Interviewer: The target is a thioredoxin domain-containing protein from Acidobacteriota: MSFSTGRQWIECGGELSMNWKRRLALLCFLAGTAALAAPQAPKIAAPRDPELIDAQGYLKVVQQYRGKPLLVTFWATWCEPCRDEYPMLNELAKQYASQGLKVVGVNLDDDGDLILMRRFIARYKPIFPNYRKKPGEEGPFRRTVLPAWTGSLPISVFYAKDGRQVGSFVGERNREAYEGAIRSLLNLTPN

The starting binder is a nanobody, numbered sequentially along its chain: EVQLVESGGGVVQPGRSLRLSCAASGFTISRFFMHWVRQAPGKGLEWIGNINYEGDTRYNPSLKSLVTISRDDSTNTLYLQMNSLRAEDTAIYYCARRTGPYHLLGYWGKGTLVTVSS

Co-folded model of the target and the binder:
Amino acid sequence: MSFSTGRQWIECGGELSMNWKRRLALLCFLAGTAALAAPQAPKIAAPRDPELIDAQGYLKVVQQYRGKPLLVTFWATWCEPCRDEYPMLNELAKQYASQGLKVVGVNLDDDGDLILMRRFIARYKPIFPNYRKKPGEEGPFRRTVLPAWTGSLPISVFYAKDGRQVGSFVGERNREAYEGAIRSLLNLTPN
Amino acid sequence: EVQLVESGGGVVQPGRSLRLSCAASGFTISRFFMHWVRQAPGKGLEWIGNINYEGDTRYNPSLKSLVTISRDDSTNTLYLQMNSLRAEDTAIYYCARRTGPYHLLGYWGKGTLVTVSS
Repeated sequence: MSFSTGRQWIECGGELSMNWKRRLALLCFLAGTAALAAPQAPKIAAPRDPELIDAQGYLKVVQQYRGKPLLVTFWATWCEPCRDEYPMLNELAKQYASQGLKVVGVNLDDDGDLILMRRFIARYKPIFPNYRKKPGEEGPFRRTVLPAWTGSLPISVFYAKDGRQVGSFVGERNREAYEGAIRSLLNLTPN
Repeated sequence: EVQLVESGGGVVQPGRSLRLSCAASGFTISRFFMHWVRQAPGKGLEWIGNINYEGDTRYNPSLKSLVTISRDDSTNTLYLQMNSLRAEDTAIYYCARRTGPYHLLGYWGKGTLVTVSS
């Protein structure tokens, strides 16, 4: 259930707390407060947040992997089994990379949890690219990914080289299940 | 089995404070996002706030100065402290464990009724 307040931004309420550096930067731009104008960030780019995608962006991501077997895994900070499974996903991505497996992550956190999302990424150090679902339009996004998906996590979706969706896991699975599905996707003998 | 049991509700005078408890069993609350939500008579659900697995709290901006969420990991208990209660705070108060991105709260307690009246 979500709460709508005509004029309020309930889902982002925590950002009203004072990140004084962000507020002072805004005041610098609006009020001309030169004392708070810090030097431009170094030319070397810090790791940035995953790129935001909507349903069409998701389809473009899947399309760009045509020619390669693809595992897409969805996660969020609030998903406890997602945190438990992530090291295994890194290991499998590494183990099967030489056989052509591509892995992509898609984060589902809303804007209020971005700091925790960044901590997750720093802790689990994904070795594969991640995107983040743009907040809003949840139904169209879910139907684009997997029509029967209710939004529950964890979920992983498997695509053959030709871009055809060939399987999915809804709910937590162990390493043996993931490895079996990966081996099937790669046309390797069963373990 | 996952269970959440709220307690501490009752009739309270305007201007007073009240602390609600939520005893959790079948899981460790510190591993999850835990939420408080309320429903006033004849109204929809109103999100109060949450506490995440790192202990950070977030609040509905309209309630931020009036409520505090905390937890005691040794007793696996979530708390809601409410101050300066008003008649419009009359509601059933629920604790919940988050399961989805739209504040979908898959495990709920049965609620505890708070009635603010003189």

Designer: Nothing here is measured; all structures and effects on binding are computed predictions.

Interviewer: Does changing the binder's glycine 100 to glutamate, in CDR3, weaken binding?

Designer: Gly100 only grazes the target's Trp78. The variant is predicted to be no weaker, just about equivalent, so the parent sequence stays. Glutamate brushes target Trp78 and Ser152. As the binder shifts, its Pro101 meets target Gly151 while its Arg98 loses a salt bridge to target Asp113, changes that may cancel.

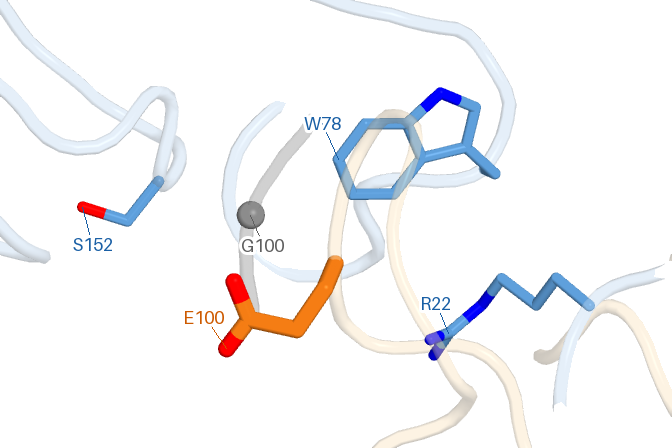
Glycine 100 to glutamate, with the old residue gray, the new orange, and target Arg22, Trp78 and Ser152 blue. Here and below, any dashes link polar atoms that lie close in one sampled model; the text follows the consensus of the predictions, so the two can differ.

Interviewer: Does tyrosine 53 to phenylalanine, in CDR2, push affinity up or down?

Designer: The tyrosine rests against target Thr77, Arg83 and Leu116. Predicted affinity goes down. The variant cannot be placed reliably, so I can only infer that the missing hydroxyl suits this partly polar patch.

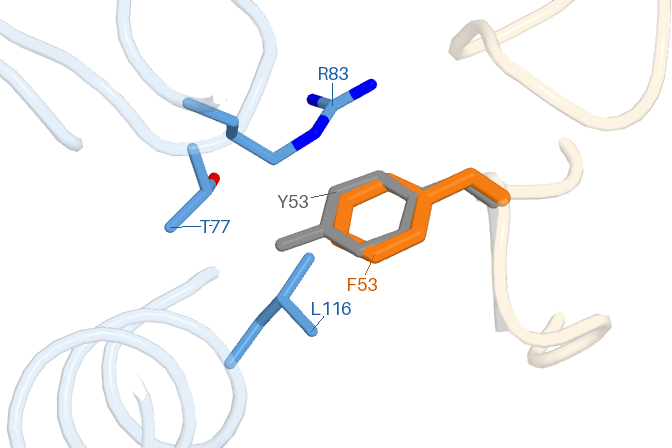
Tyrosine 53 to phenylalanine, overlaid on the parent's pose, with target Thr77, Arg83 and Leu116.

Interviewer: How does tyrosine 59 to asparagine alter recognition of the target?

Designer: This CDR2 tyrosine just reaches target Gly13. Predicted recognition improves, and the variant becomes the parent sequence. The binder shifts, but asparagine makes no consistent contact with the target, so the contacts leave the gain unexplained.

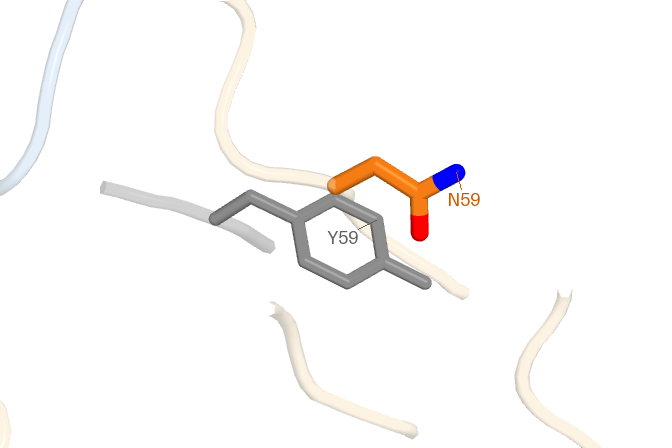
Tyrosine 59 to asparagine, with no target residue near enough to draw.

Interviewer: Describe the change in predicted affinity from threonine 99 to valine together with tyrosine 102 to glycine.

Designer: Both sit in CDR3, where Thr99 skims target Trp78, and Tyr102 lies against target Asp110 and makes a backbone hydrogen bond to it. Predicted affinity holds about steady, and neither substitution is kept. The binder sits differently, yet valine still skims Trp78 and glycine retains the backbone bond, which may explain the tolerance.

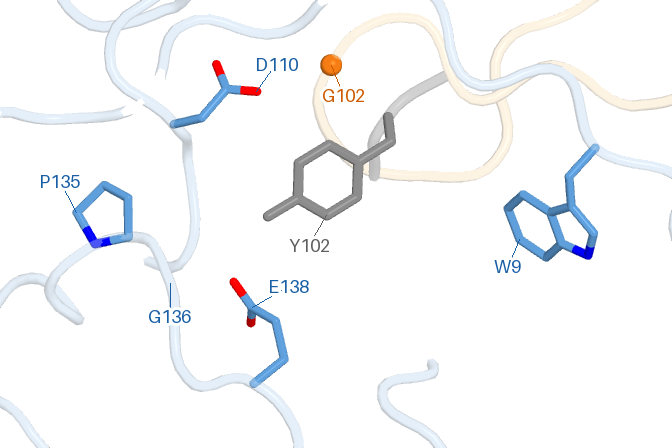
Tyrosine 102 to glycine, with target Trp9, Asp110, Pro135, Gly136 and Glu138.

Interviewer: Does glutamate 54 to aspartate make a weaker binder?

Designer: This CDR2 glutamate touches target Leu116 and forms a salt bridge with target Arg119. Yes, binding is predicted to be weaker. Aspartate keeps both contacts, so the cause is unclear, although its shorter reach may force the accompanying shift in the binder's position.

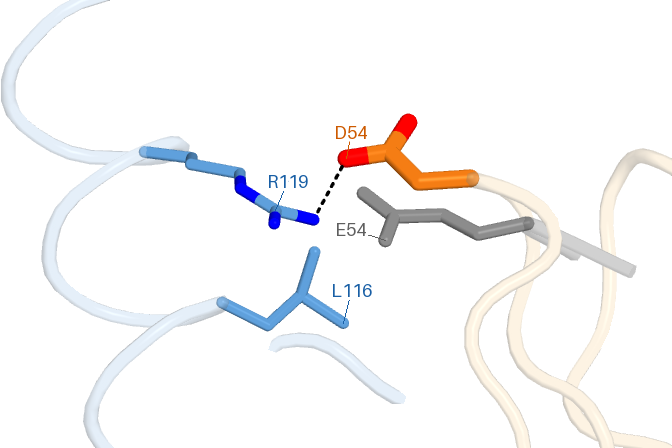
Glutamate 54 to aspartate, with target Leu116 and Arg119.

Interviewer: Which way does glycine 100 to phenylalanine move affinity?

Designer: The glycine has only its glancing contact with target Trp78. Predicted affinity goes far down, and no reliable binding arrangement emerges. Since glutamate is tolerated here, the trouble is probably the bulky ring rather than a strict need for glycine.

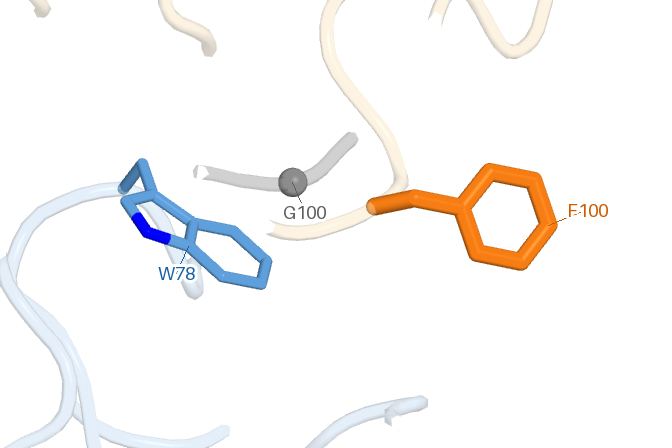
Glycine 100 to phenylalanine, with target Trp78.

Interviewer: What does histidine 103 to asparagine, in CDR3, do to recognition?

Designer: The histidine has no consistent partner on the target. Modelled recognition improves, so Asn103 joins Asn59 in the parent sequence. Asparagine has no consistent partner in this variant either. The binder repositions, perhaps because the loop settles differently, but no direct contact accounts for the gain.

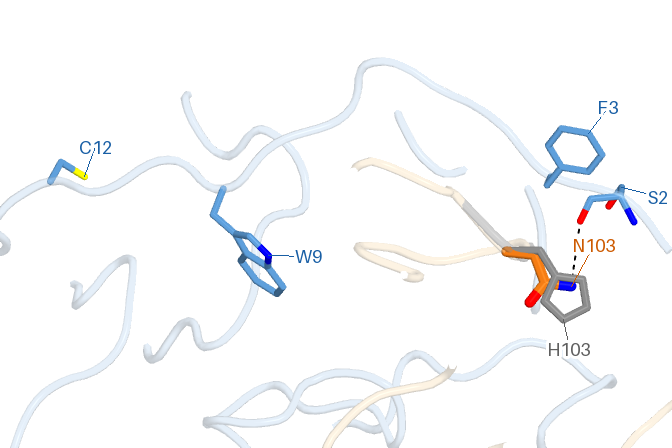
Histidine 103 to asparagine, with target Ser2, Phe3, Trp9 and Cys12.

Interviewer: How does predicted affinity respond to aspartate 56 to glutamate plus leucine 104 to serine?

Designer: Asp56, in CDR2, forms a salt bridge with target Arg119, while Leu104, in CDR3, makes no lasting contact. Predicted affinity rises, and both substitutions enter the parent sequence. In a shifted pose, glutamate keeps the bridge and serine brushes target Ser4 and Gly6. Longer reach at 56 or a small polar residue at 104 could help, but their contributions cannot be separated.

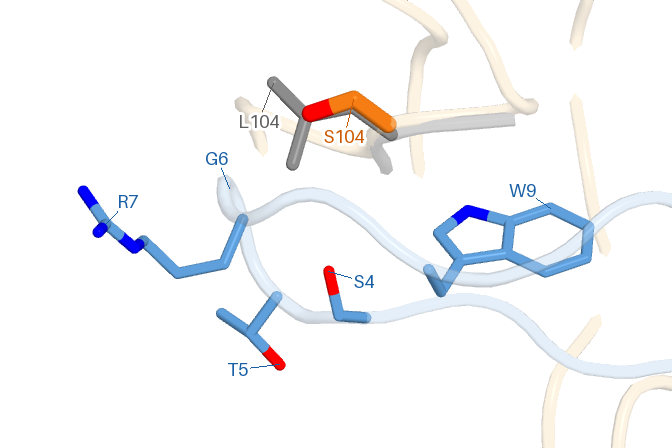
Leucine 104 to serine, with target Ser4, Thr5, Gly6, Arg7 and Trp9.

Interviewer: Is binding weaker with arginine 31 to phenylalanine and serine 104 to arginine?

Designer: Arg31, in CDR1, forms salt bridges with target Glu80 and Asp84 and a backbone hydrogen bond to target Arg83. Ser104 lightly touches target Ser4 and Gly6. Yes, predicted binding weakens. Phenylalanine keeps the backbone bond and still lies against Glu80, but the bridges disappear. The binder's Arg104 finds no stable partner, and its Trp47 loses target Met1 and Phe3. Removing a positive charge beside acidic residues is a plausible cost, though either substitution could be responsible.

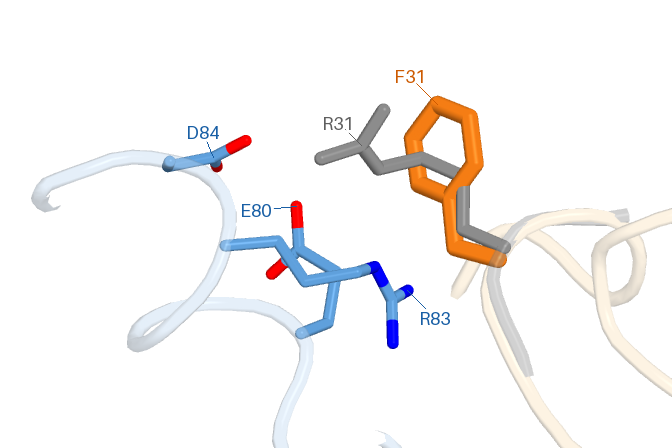
Arginine 31 to phenylalanine, with target Glu80, Arg83 and Asp84.

Interviewer: Does tyrosine 102 to glycine, on its own, send affinity up or down?

Designer: In the current parent sequence, this tyrosine nestles against target Asp110, Pro135 and Glu138, with hydrogen bonds to Asp110, Glu138 and the backbone of target Gly136. Predicted affinity goes sharply down. Glycine keeps only its backbone bond to Asp110. The binder's Arg98 loses its bridge to Asp110 and its Trp47 leaves target Phe3, although its Arg58 gains a bridge to target Asp113. The earlier tolerance of glycine comes alongside Val99, in a parent where the tyrosine touches less, so there is probably more to lose now.

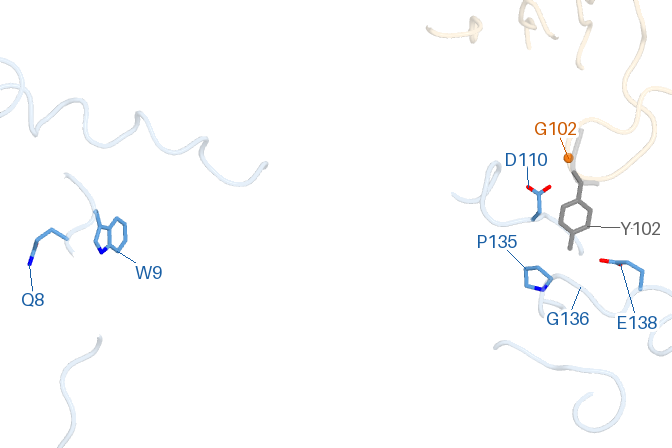
Tyrosine 102 to glycine, with target Gln8, Trp9, Asp110, Pro135, Gly136 and Glu138.

Interviewer: How is recognition affected by arginine 31 to asparagine with tyrosine 102 to phenylalanine?

Designer: The arginine pairs with target Glu80 and Asp84, and the tyrosine's hydrogen bonds include those to target Gly136 and Glu138. Predicted recognition worsens greatly. There is no dependable pose to inspect. Losing both the charge and the hydroxyl could explain it, but neither is isolated.

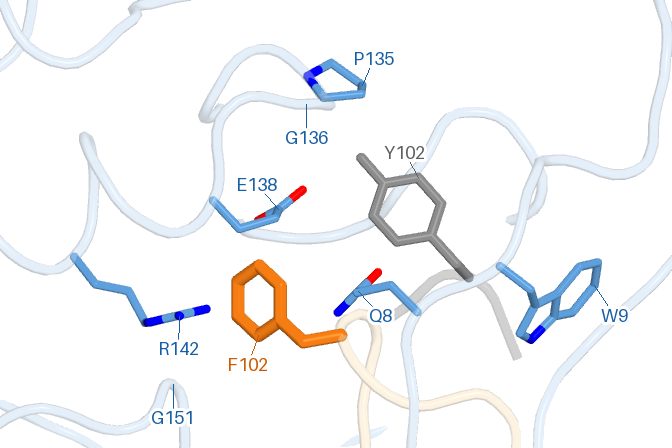
Tyrosine 102 to phenylalanine, overlaid on the parent's pose, with target Gln8, Trp9, Pro135, Gly136, Glu138, Arg142 and Gly151.

Interviewer: Describe what tyrosine 53 to glutamate does to predicted affinity.

Designer: The ring sits against target Thr77, Arg83 and Leu116. Predicted affinity falls steeply, and the binder's placement becomes uncertain. Despite the nearby arginine, a carboxylate apparently cannot replace the ring. With phenylalanine also faring worse, the site seems to favor both aromatic surface and a polar tip.

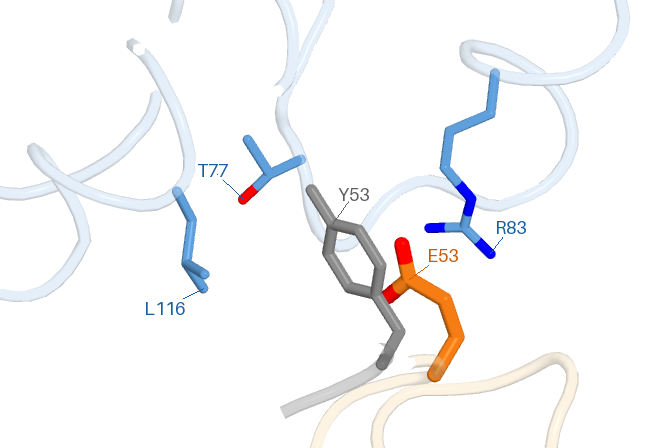
Tyrosine 53 to glutamate, with target Thr77, Arg83 and Leu116.

Interviewer: Do threonine 99 to valine and serine 104 to leucine together weaken the binder?

Designer: The threonine grazes target Trp78, and the serine grazes target Ser4 and Gly6. Predicted binding is roughly equivalent, so the parent sequence stands. Valine keeps that light touch, leucine makes no consistent contact, and the binder's Trp47 loses target Met1 and Phe3. This suggests that neither Ser104 nor those Trp47 contacts are essential.

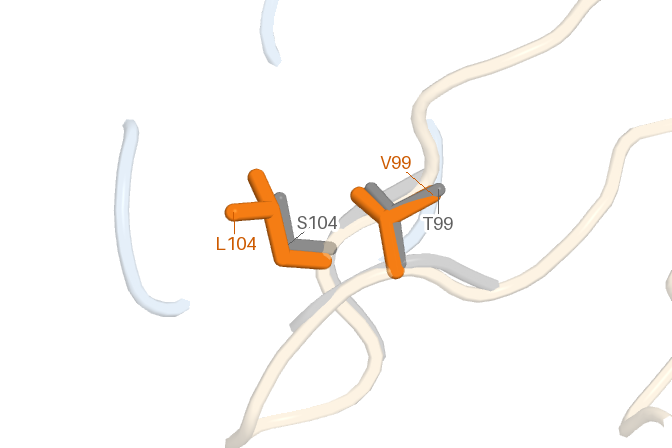
Serine 104 to leucine and threonine 99 to valine, with the parent overlaid on the new pose and no target residue near enough to draw.

Interviewer: Does arginine 98 to lysine raise or lower affinity?

Designer: This CDR3 arginine lies against target Trp78 and forms salt bridges with target Asp110 and Asp113. Predicted affinity is far lower. Lysine still meets Trp78 but makes neither bridge, and the binder's Tyr102 loses its hydrogen bonds to target Asp110 and Gly136. Added contacts from the binder's Phe33 and Arg58 do not compensate. Arginine's broad guanidinium group can probably span the two aspartates in a way lysine's single amine cannot.

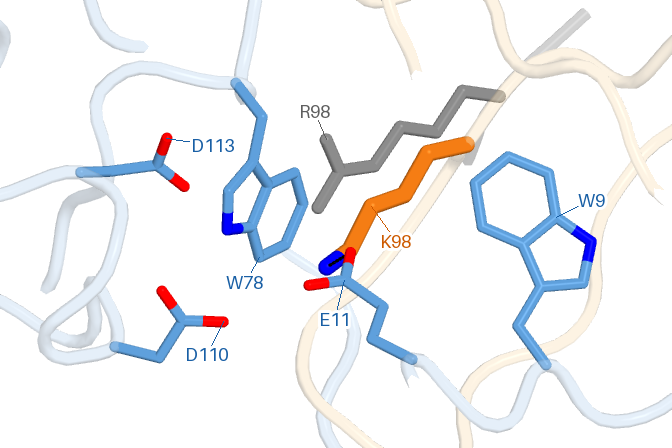
Arginine 98 to lysine, with target Trp9, Glu11, Trp78, Asp110 and Asp113.

Interviewer: How does changing asparagine 103 back to histidine alter recognition?

Designer: In this parent sequence, the asparagine rests against target Phe3. Modelled recognition becomes much worse. Histidine holds no consistent contact, and the binder's Trp47 loses target Met1 and Phe3, though that loss is tolerated in another variant. Asparagine is also favored earlier, without touching Phe3, so its advantage may lie partly in loop shape.

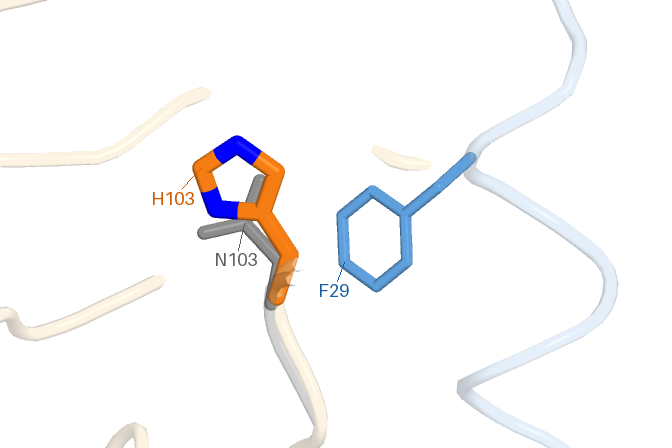
Asparagine 103 to histidine, with the parent overlaid on the new pose and target Phe29 drawn.

Interviewer: Which variant is best overall?

Designer: The one combining tyrosine 59 to asparagine, histidine 103 to asparagine, aspartate 56 to glutamate and leucine 104 to serine: EVQLVESGGGVVQPGRSLRLSCAASGFTISRFFMHWVRQAPGKGLEWIGNINYEGETRNNPSLKSLVTISRDDSTNTLYLQMNSLRAEDTAIYYCARRTGPYNSLGYWGKGTLVTVSS

It is predicted to bind far better than the starting nanobody, with moderate confidence in the modelled interface.

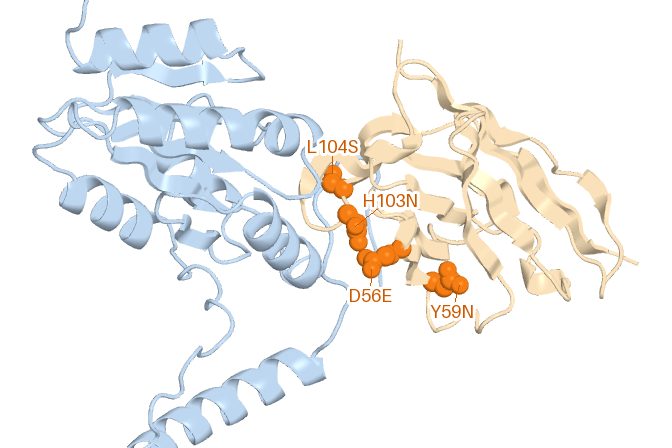
The final complex, with the target pale blue, the binder pale orange and side chains that differ from the start as orange spheres.

Interviewer: What does this target want from a binder?

Designer: The predictions favor arginine at binder position 98, against the target's Trp78, Asp110 and Asp113. They favor tyrosine at 53, against target Thr77, Arg83 and Leu116, and at 102, reaching the target's loop at Pro135 and Gly136 and nearby Glu138. Arginine at 31 appears to suit target Glu80 and Asp84, though that evidence comes from paired substitutions.

Facing target Arg119, they favor glutamate over aspartate at 54, and possibly at 56, where the gain is shared with serine at 104. Asparagine is preferred at 59 and 103, for reasons the contacts do not settle.

They argue against a bulky ring at 100, histidine at 103, and stripping down the tyrosines at 53 and 102. Matching charge is not enough either: lysine at 98 and aspartate at 54 both preserve it, and both lower predicted affinity.